The site on this target, an ArsR/SmtB family transcription factor from Bacteroidota, poses a problem of mixed chemistry. Aspartates and glutamines lie beside leucine, valine and phenylalanine, so a binder has to cover nonpolar surface while compensating the polar groups that it strips of water. The binder here is a 113-residue nanobody (VHH). All structures and binding outcomes below come from computation, and none has been measured.

Target sequence: MESIAAVLALAGNEVRLKMLFLLLDQQQLCVCDLADVLQMNVSAISQHLRKLKDGGVVQARKVGQTVFYTLTPALRPLVEPLLASVSIPLTASVS

Starting nanobody: EVQLVESGGGVVQPGGSLRLSCVASRIILGDYSTAWYRQTPGNQRDWLATIFFRGLTAYADSVKGRFTVSRDNAKNTVYLQMNSLRPEDTALYYCRDSGENYWGQGTLVTVSS

Predicted complex (target, then binder):
């Protein structure tokens, strides 16, 4: 499918893979959290999010003054197997 | 109005420990991410740790293994446990919540002999 090829091309970047893992695990994230955790400036994070959004992989939603990004739900079955092969979680929390 | 209040700062000797608290009013910290930062005079705020809304934690390399962020939902409080403190940890410490993009006033930590 053409959408599968597009998703694989977008996931072929280490930063975007980490972003997808965090979005899958935490459901929603803002640019500031991603910039902090990935140790990148907001501009660089926004560029990666733009590529994912333009590719239909993530969706944006505004809550108050903050824009949150979520993984497009229909793509979860495709994205989950990719992350199982390449990503390691940053740190598990004790709740 | 939303307010975040940091507390628990003080003066400690190198190798000591402190636990900072971030208490929120009018928002539920467990619905959003909470992050800790620190700032010294003349410098930008440095990110230290984040606890995400589903409980994943992440740390800056400079504090990994020494600092632990946690959340107590019953008290609407996020903590930063700081162990093995060093003089370079001396700073004003802030918490931030992503839901309203709000900052606290800060709590001072001084590490000196």
């Amino acid at each position: 499918m053409e959408s599968i090829a597009a998703v694989l091309a977008l996931a072929g970047n280490e930063v975007r893979l980490k972003m997808l893992f965090l979005l899958l695990d935490q459901q929603q994230l803002c640019v500031c959290d991603l910039a902090d955790v990935l140790q990148m400036n907001v501009s660089a994070i926004s560029q990666h999010l733009r590529k994912l959004k333009d590719g239909g992989v993530v969706q944006a939603r505004k809550v108050g003054q903050t824009v949150f990004y979520t993984l497009t739900p229909a793509l979860r079955p495709l994205v989950e197997p990719l992350l199982a092969s390449v990503s390691i979680p940053l740190t598990a929390s004790v709740s | 109005e939303v307010q975040l209040v940091e507390s628990g700062g003080g003066v400690v000797q190198p190798g000591g420990s402190l636990r900072l608290s971030c208490v929120a009013s009018r928002i539920i910290l467990g619905d959003y991410s909470t992050a800790w930062y620190r700032q010294t005079p003349g410098n930008q705020r440095d990110w230290l740790a984040t606890i995400f809304f589903r409980g994943l934690t992440a740390y800056a390399d400079s504090v990994k293994g020494r600092f632990t962020v946690s959340r107590d939902n019953a008290k609407n409080t996020v903590y930063l446990q700081m162990n093995s403190l060093r003089p370079e940890d001396t700073a004003l410490y802030y918490c931030r919540d992503s839901g309203e993009n709000y900052w606290g006033q800060g709590t001072l930590v001084t590490v000196s002999s």

Numbering runs sequentially along each chain and follows no antibody scheme. In the starting model, CDR2 lies against target Q26, Q27, L29, D33 and V37, while CDR1 reaches target D33 and F68. Framework residues Y37 and W47 meet target D36, and in CDR3, R96 pairs with target D33 and D36. Each candidate is made from, and compared with, the best design so far, called the parent sequence.

## Candidate 1: Y32F

Y32F, in CDR1, comes out level with the parent sequence in the prediction and is not kept. The tyrosine rests against target F68; the phenylalanine does the same and also reaches target V63, while binder R54 gains a hydrogen bond to target Q27. The hydroxyl appears dispensable.

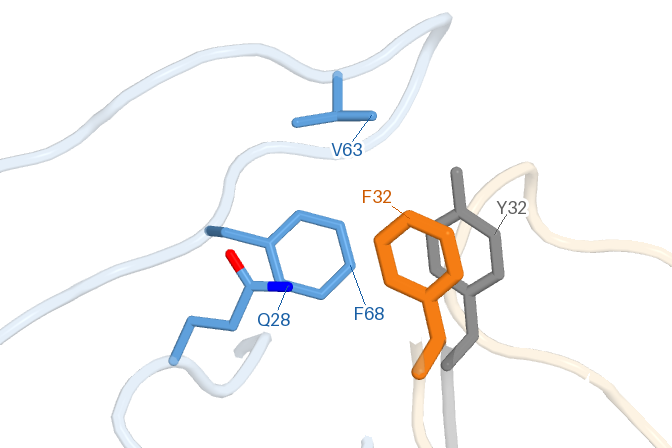
Y32F beside target Q28, V63 and F68, with the old side chain in gray, the new one in orange and target residues in blue. Throughout, dashed lines are the polar contacts of just the one model drawn; the text follows the consensus of the predictions, so the two can differ.

## Candidate 2: F52K

The CDR2 mutation F52K comes out far behind in the prediction. F52 covers target Q26, L29, D33 and V37, whereas the lysine variant cannot be placed reliably on the target. Lysine could in principle pair with the aspartate, but it is probably a poor cover for the leucine and valine.

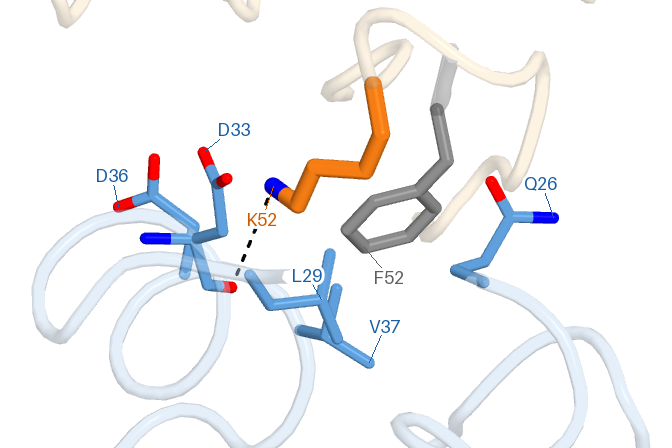
F52K with target Q26, L29, D33, D36 and V37.

## Candidate 3: R54Y and Y59W

Together, R54Y and Y59W in CDR2 put the candidate far behind in the prediction. In the parent sequence, R54 lies along target Q26 and Q27, with a backbone hydrogen bond to Q26, and Y59 only grazes target T91. The double mutant has no dependable binding pose, and this candidate alone cannot separate the two effects.

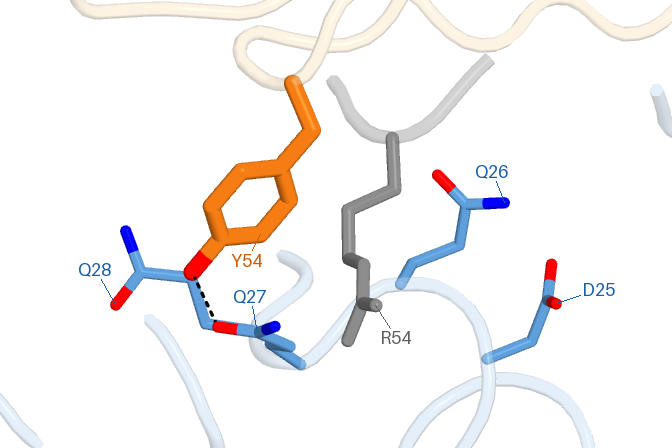
R54Y with target D25, Q26, Q27 and Q28.

## Candidate 4: R54Y

R54Y alone also comes out far behind in the prediction. Again no convincing complex forms, so this mutation is sufficient for a large loss without Y59W. A rigid, bulky ring may fit poorly where the flexible arginine follows target Q26 and Q27.

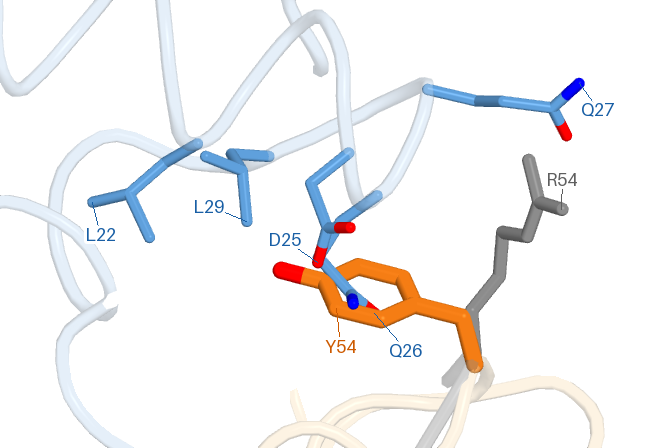
R54Y laid onto the pose of the parent sequence, with target L22, D25, Q26, Q27 and L29.

## Candidate 5: R54H

With R54H, the candidate falls behind the parent sequence in the prediction. Its placement is too uncertain to show what replaces the arginine's contacts with target Q26 and Q27. Histidine is smaller than tyrosine and its setback is milder, which is consistent with ring bulk being a liability here.

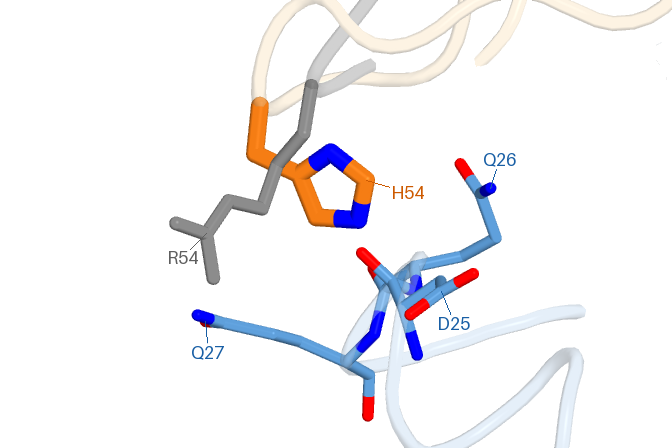
R54H with target D25, Q26 and Q27.

## Candidate 6: D31S and S33R

The CDR1 pair D31S and S33R comes out behind in the prediction. Binder D31 makes only marginal contact with target Q28, while binder S33 forms a hydrogen bond to target D33. The mutant lacks a reliable pose. Arginine may be too long for the serine's place despite its complementary charge, but neither mutation is tested alone.

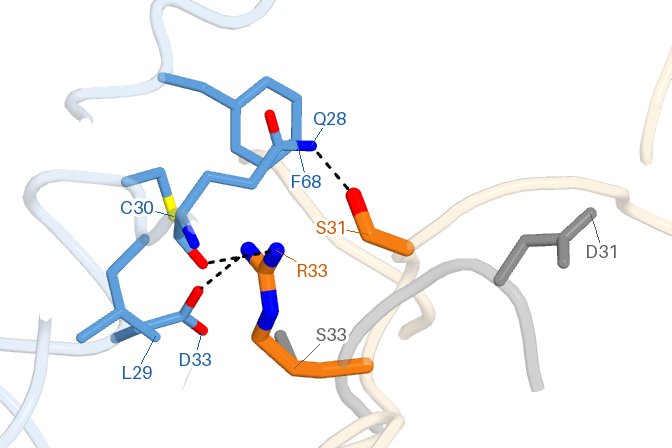
S33R and D31S with target Q28, L29, C30, D33 and F68.

## Candidate 7: F52N

The prediction puts F52N far behind the parent sequence. The ring that spans target Q26, L29, D33 and V37 gives way to a short amide, and no trustworthy pose emerges. As with lysine, the likely cost is the loss of nonpolar cover for the target's leucine and valine.

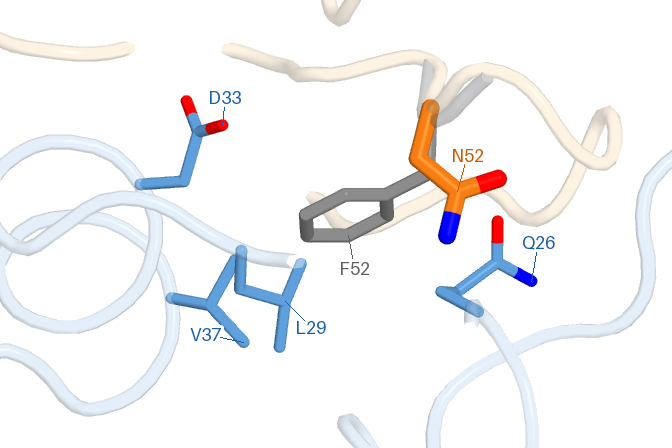
F52N laid onto the pose of the parent sequence, with target Q26, L29, D33 and V37.

## Candidate 8: S98D

S98D, in CDR3, comes out about even in the prediction, so the starting design remains the parent sequence. Aspartate keeps the backbone hydrogen bond to target T66 and adds packing against target F68. It also brings a negative charge close to target D33, which loses its hydrogen bond with binder S33. The gains and costs plausibly cancel.

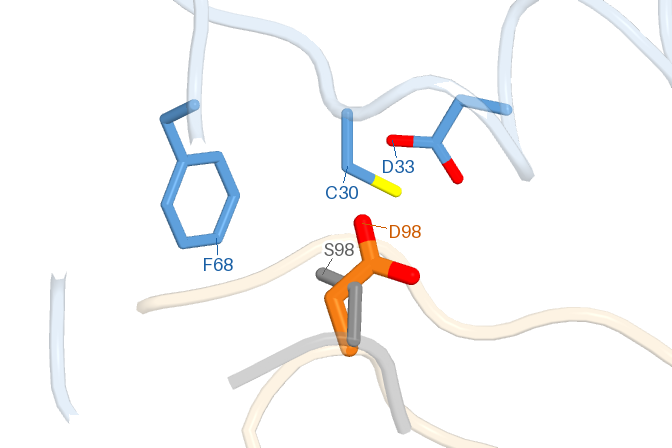
S98D with target C30, D33 and F68.

## Candidate 9: F53P

F53P, in CDR2, comes out ahead in the prediction and enters the parent sequence. Phenylalanine leans on target Q26 and Q27, whereas proline only brushes Q26, so the contacts do not explain the gain. Proline restricts backbone rotation and may hold the loop in a shape that suits the site.

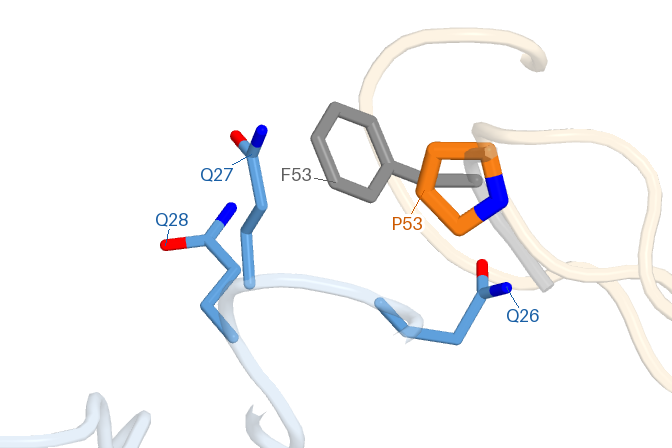
F53P with target Q26, Q27 and Q28.

## Candidate 10: F52H

In the P53 background, F52H lands far behind in the prediction. Phenylalanine still contacts target Q26, L29, D33 and V37, but the histidine variant finds no well-defined position. A ring alone seems insufficient, since the imidazole is smaller and more polar than the phenyl group it replaces.

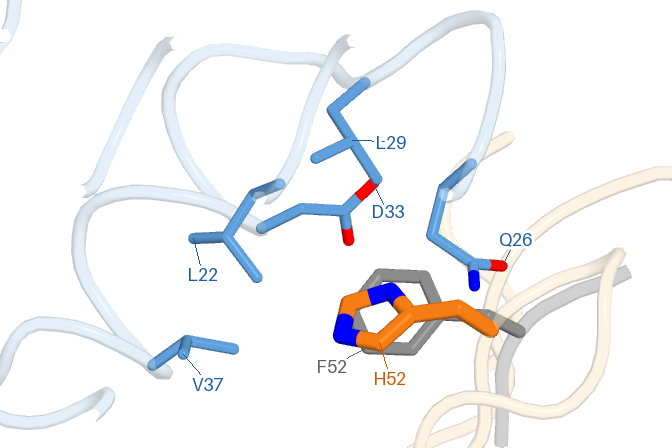
F52H with target L22, Q26, L29, D33 and V37.

## Candidate 11: R54N

R54N moves the design ahead in the prediction and is carried forward with P53. The backbone hydrogen bond at this position switches from target Q26 to Q27, and packing narrows to Q27. Elsewhere, binder Y32 reaches target Q28, and binder S98 gains a hydrogen bond to target D33. Binder F52 trades target Q26 and D33 for L22, and binder R96 loses its salt bridge to target D33.

A compact polar side chain may let CDR2 settle in a way that the rings do not, although those were tested before P53 was present. With so many contacts changing, no single one accounts for the gain.

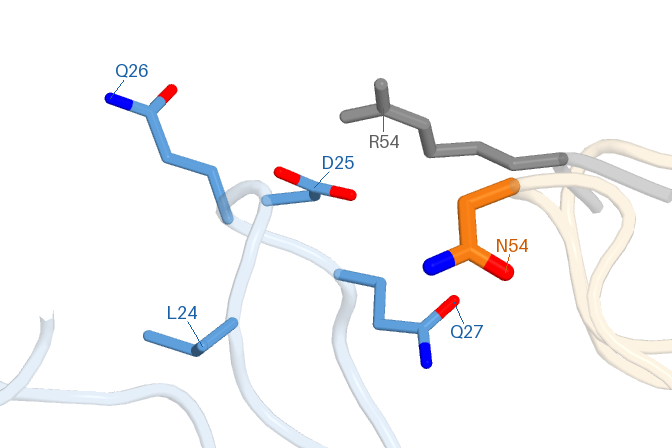
R54N with target L24, D25, Q26 and Q27.

## Candidate 12: S98G

S98G comes out behind the updated parent sequence in the prediction. The serine's hydrogen bond to target D33 disappears, and glycine only skims target C30, T66 and F68. The nanobody shifts: R96 regains its salt bridge to target D33, G99 gains a backbone hydrogen bond to target T66, and Y32 leaves target Q28. Since aspartate is tolerated in the starting design, the loss may reflect the missing side chain or a looser loop.

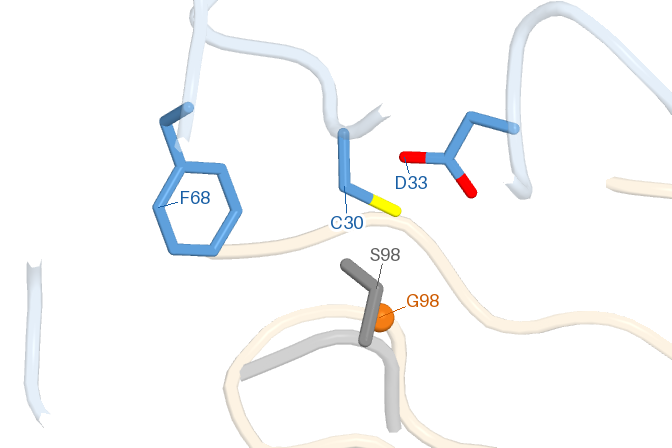
S98G with target C30, D33 and F68.

## Candidate 13: F52H

Tested again, now with both P53 and N54, F52H comes out far behind in the prediction. In this parent sequence, F52 sits against target L22, L29 and V37, all nonpolar, and the histidine variant again has no credible pose. The preference for phenylalanine persists through the rearrangement of the interface.

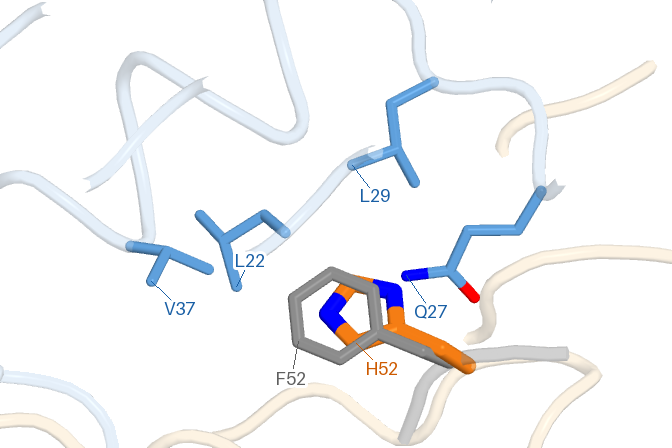
F52H laid onto the pose of the parent sequence, with target L22, Q27, L29 and V37.

## Candidate 14: P53Y

P53Y leaves the candidate far behind in the prediction. Tyrosine retains proline's packing against target Q27 and adds a hydrogen bond to it. However, binder F52 exchanges target L22 and V37 for Q26 and D33, and binder Y32 exchanges target Q28 for V63. Proline now outperforms two aromatic residues here, suggesting that loop shape matters more than an added local contact.

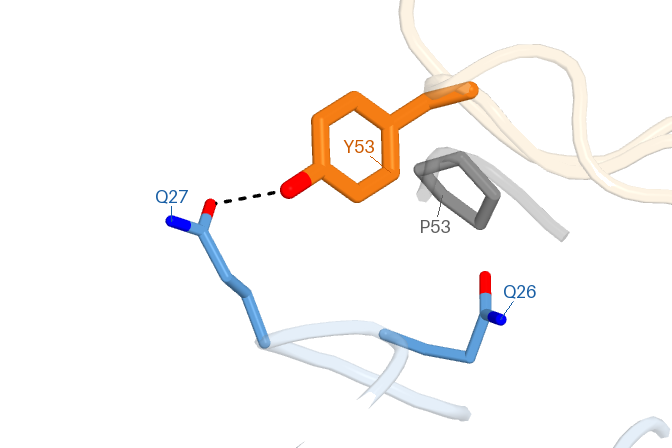
P53Y with target Q26 and Q27.

## Candidate 15: Y32I

In the prediction, Y32I comes out behind the parent sequence. Tyrosine touches target Q28 and F68; isoleucine keeps only F68, and the nanobody changes position. Taken with the neutral result for phenylalanine, this suggests that a flat aromatic ring suits this spot better than a branched aliphatic chain.

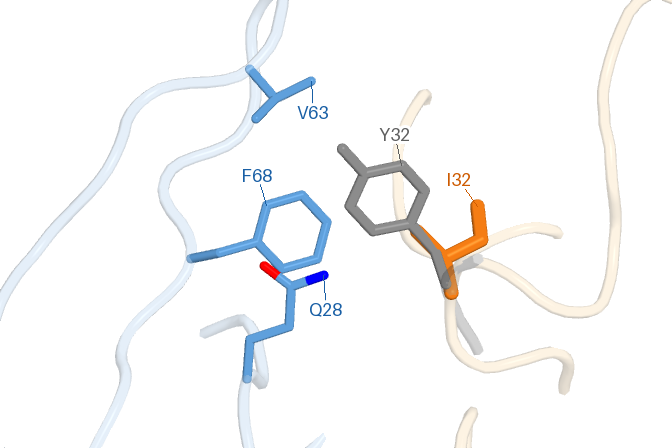
Y32I with target Q28, V63 and F68.

## Candidate 16: L56R and E100G

L56R in CDR2 and E100G in CDR3 together come out ahead in the prediction, and both join the parent sequence. L56 scarcely reaches target F21, whereas R56 lies against target D25 and forms a salt bridge with it. E100 has no consistent target contact, and G100 only grazes target T66.

Binder N54 gives up its backbone hydrogen bond to target Q27 and bonds to the backbone of target D25. Binder F52 regains target Q26 and D33 while leaving L22, and binder Y32 loses target Q28. The new salt bridge is a plausible source of the gain, but removing a negative charge may also help at an acidic site, and neither mutation is isolated.

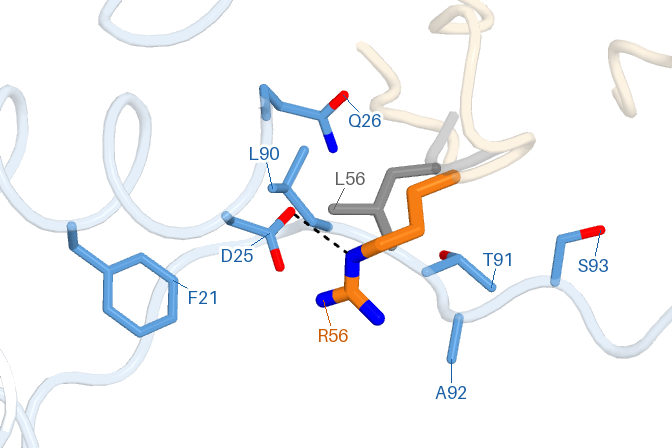
L56R with target F21, D25, Q26 and L90 to S93.

## Candidate 17: N101P

N101P, in CDR3, comes out level in the prediction and is not retained. Asparagine makes faint contact with target T66, and proline makes similarly faint contact with target Q65. Binder G99 loses its backbone hydrogen bond to target T66, with no evident net cost.

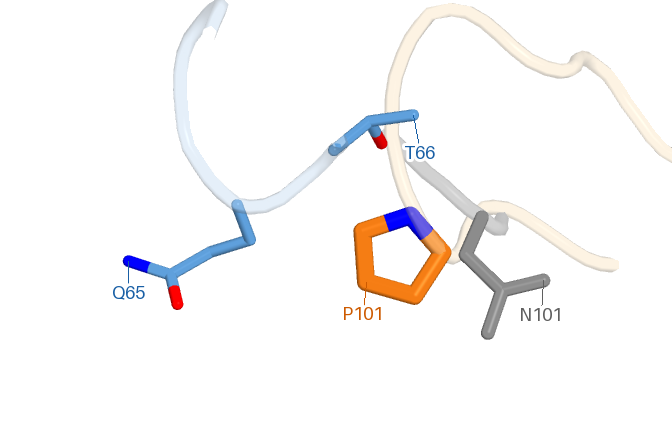
N101P with target Q65 and T66.

## The resulting design

The best design overall is candidate 16, which carries F53P, R54N, L56R and E100G. It comes out far ahead of the starting nanobody in the prediction, with moderate confidence in the modelled interface.

Final sequence: EVQLVESGGGVVQPGGSLRLSCVASRIILGDYSTAWYRQTPGNQRDWLATIFPNGRTAYADSVKGRFTVSRDNAKNTVYLQMNSLRPEDTALYYCRDSGGNYWGQGTLVTVSS

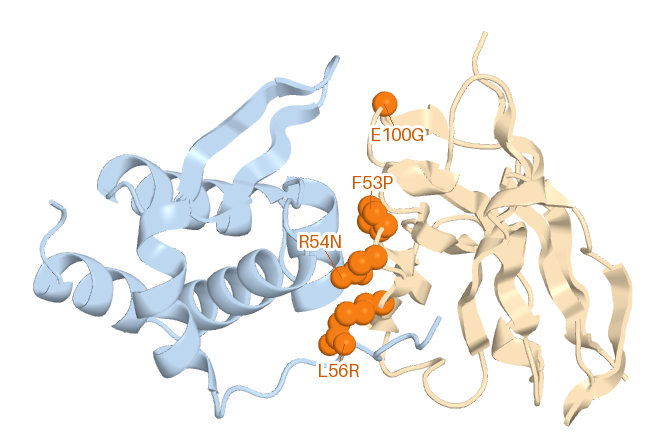
The final complex, with the target in pale blue, the binder in pale orange and side chains that differ from the start as orange spheres.

## What the target asks of a binder

The predictions favor a hydrophobic aromatic anchor surrounded by polar partners. Binder F52 provides that anchor over target L29 and V37, with binder W47 and A58 also meeting V37. A second ring at binder position 32, either tyrosine or phenylalanine, suits target V63 and F68.

The favored design meets the target's aspartates with positive charges and hydrogen bond donors. Binder R96 pairs with target D33 and D36, binder S33 and Y37 bond to those two residues respectively, and binder R56, introduced together with G100, pairs with target D25. Binder S98 and G99 hold target T66 through backbone hydrogen bonds. The roles of binder Y37, W47, A58, R96 and G99 rest on modelled contacts alone, since none is mutated.

Beside target D25 to Q27, the predictions favor proline at binder position 53 and a small amide at 54. They disfavor polar or charged replacements at binder position 52, aromatic rings at 53 or 54, isoleucine at 32, glycine at 98, and the combination of D31S and S33R.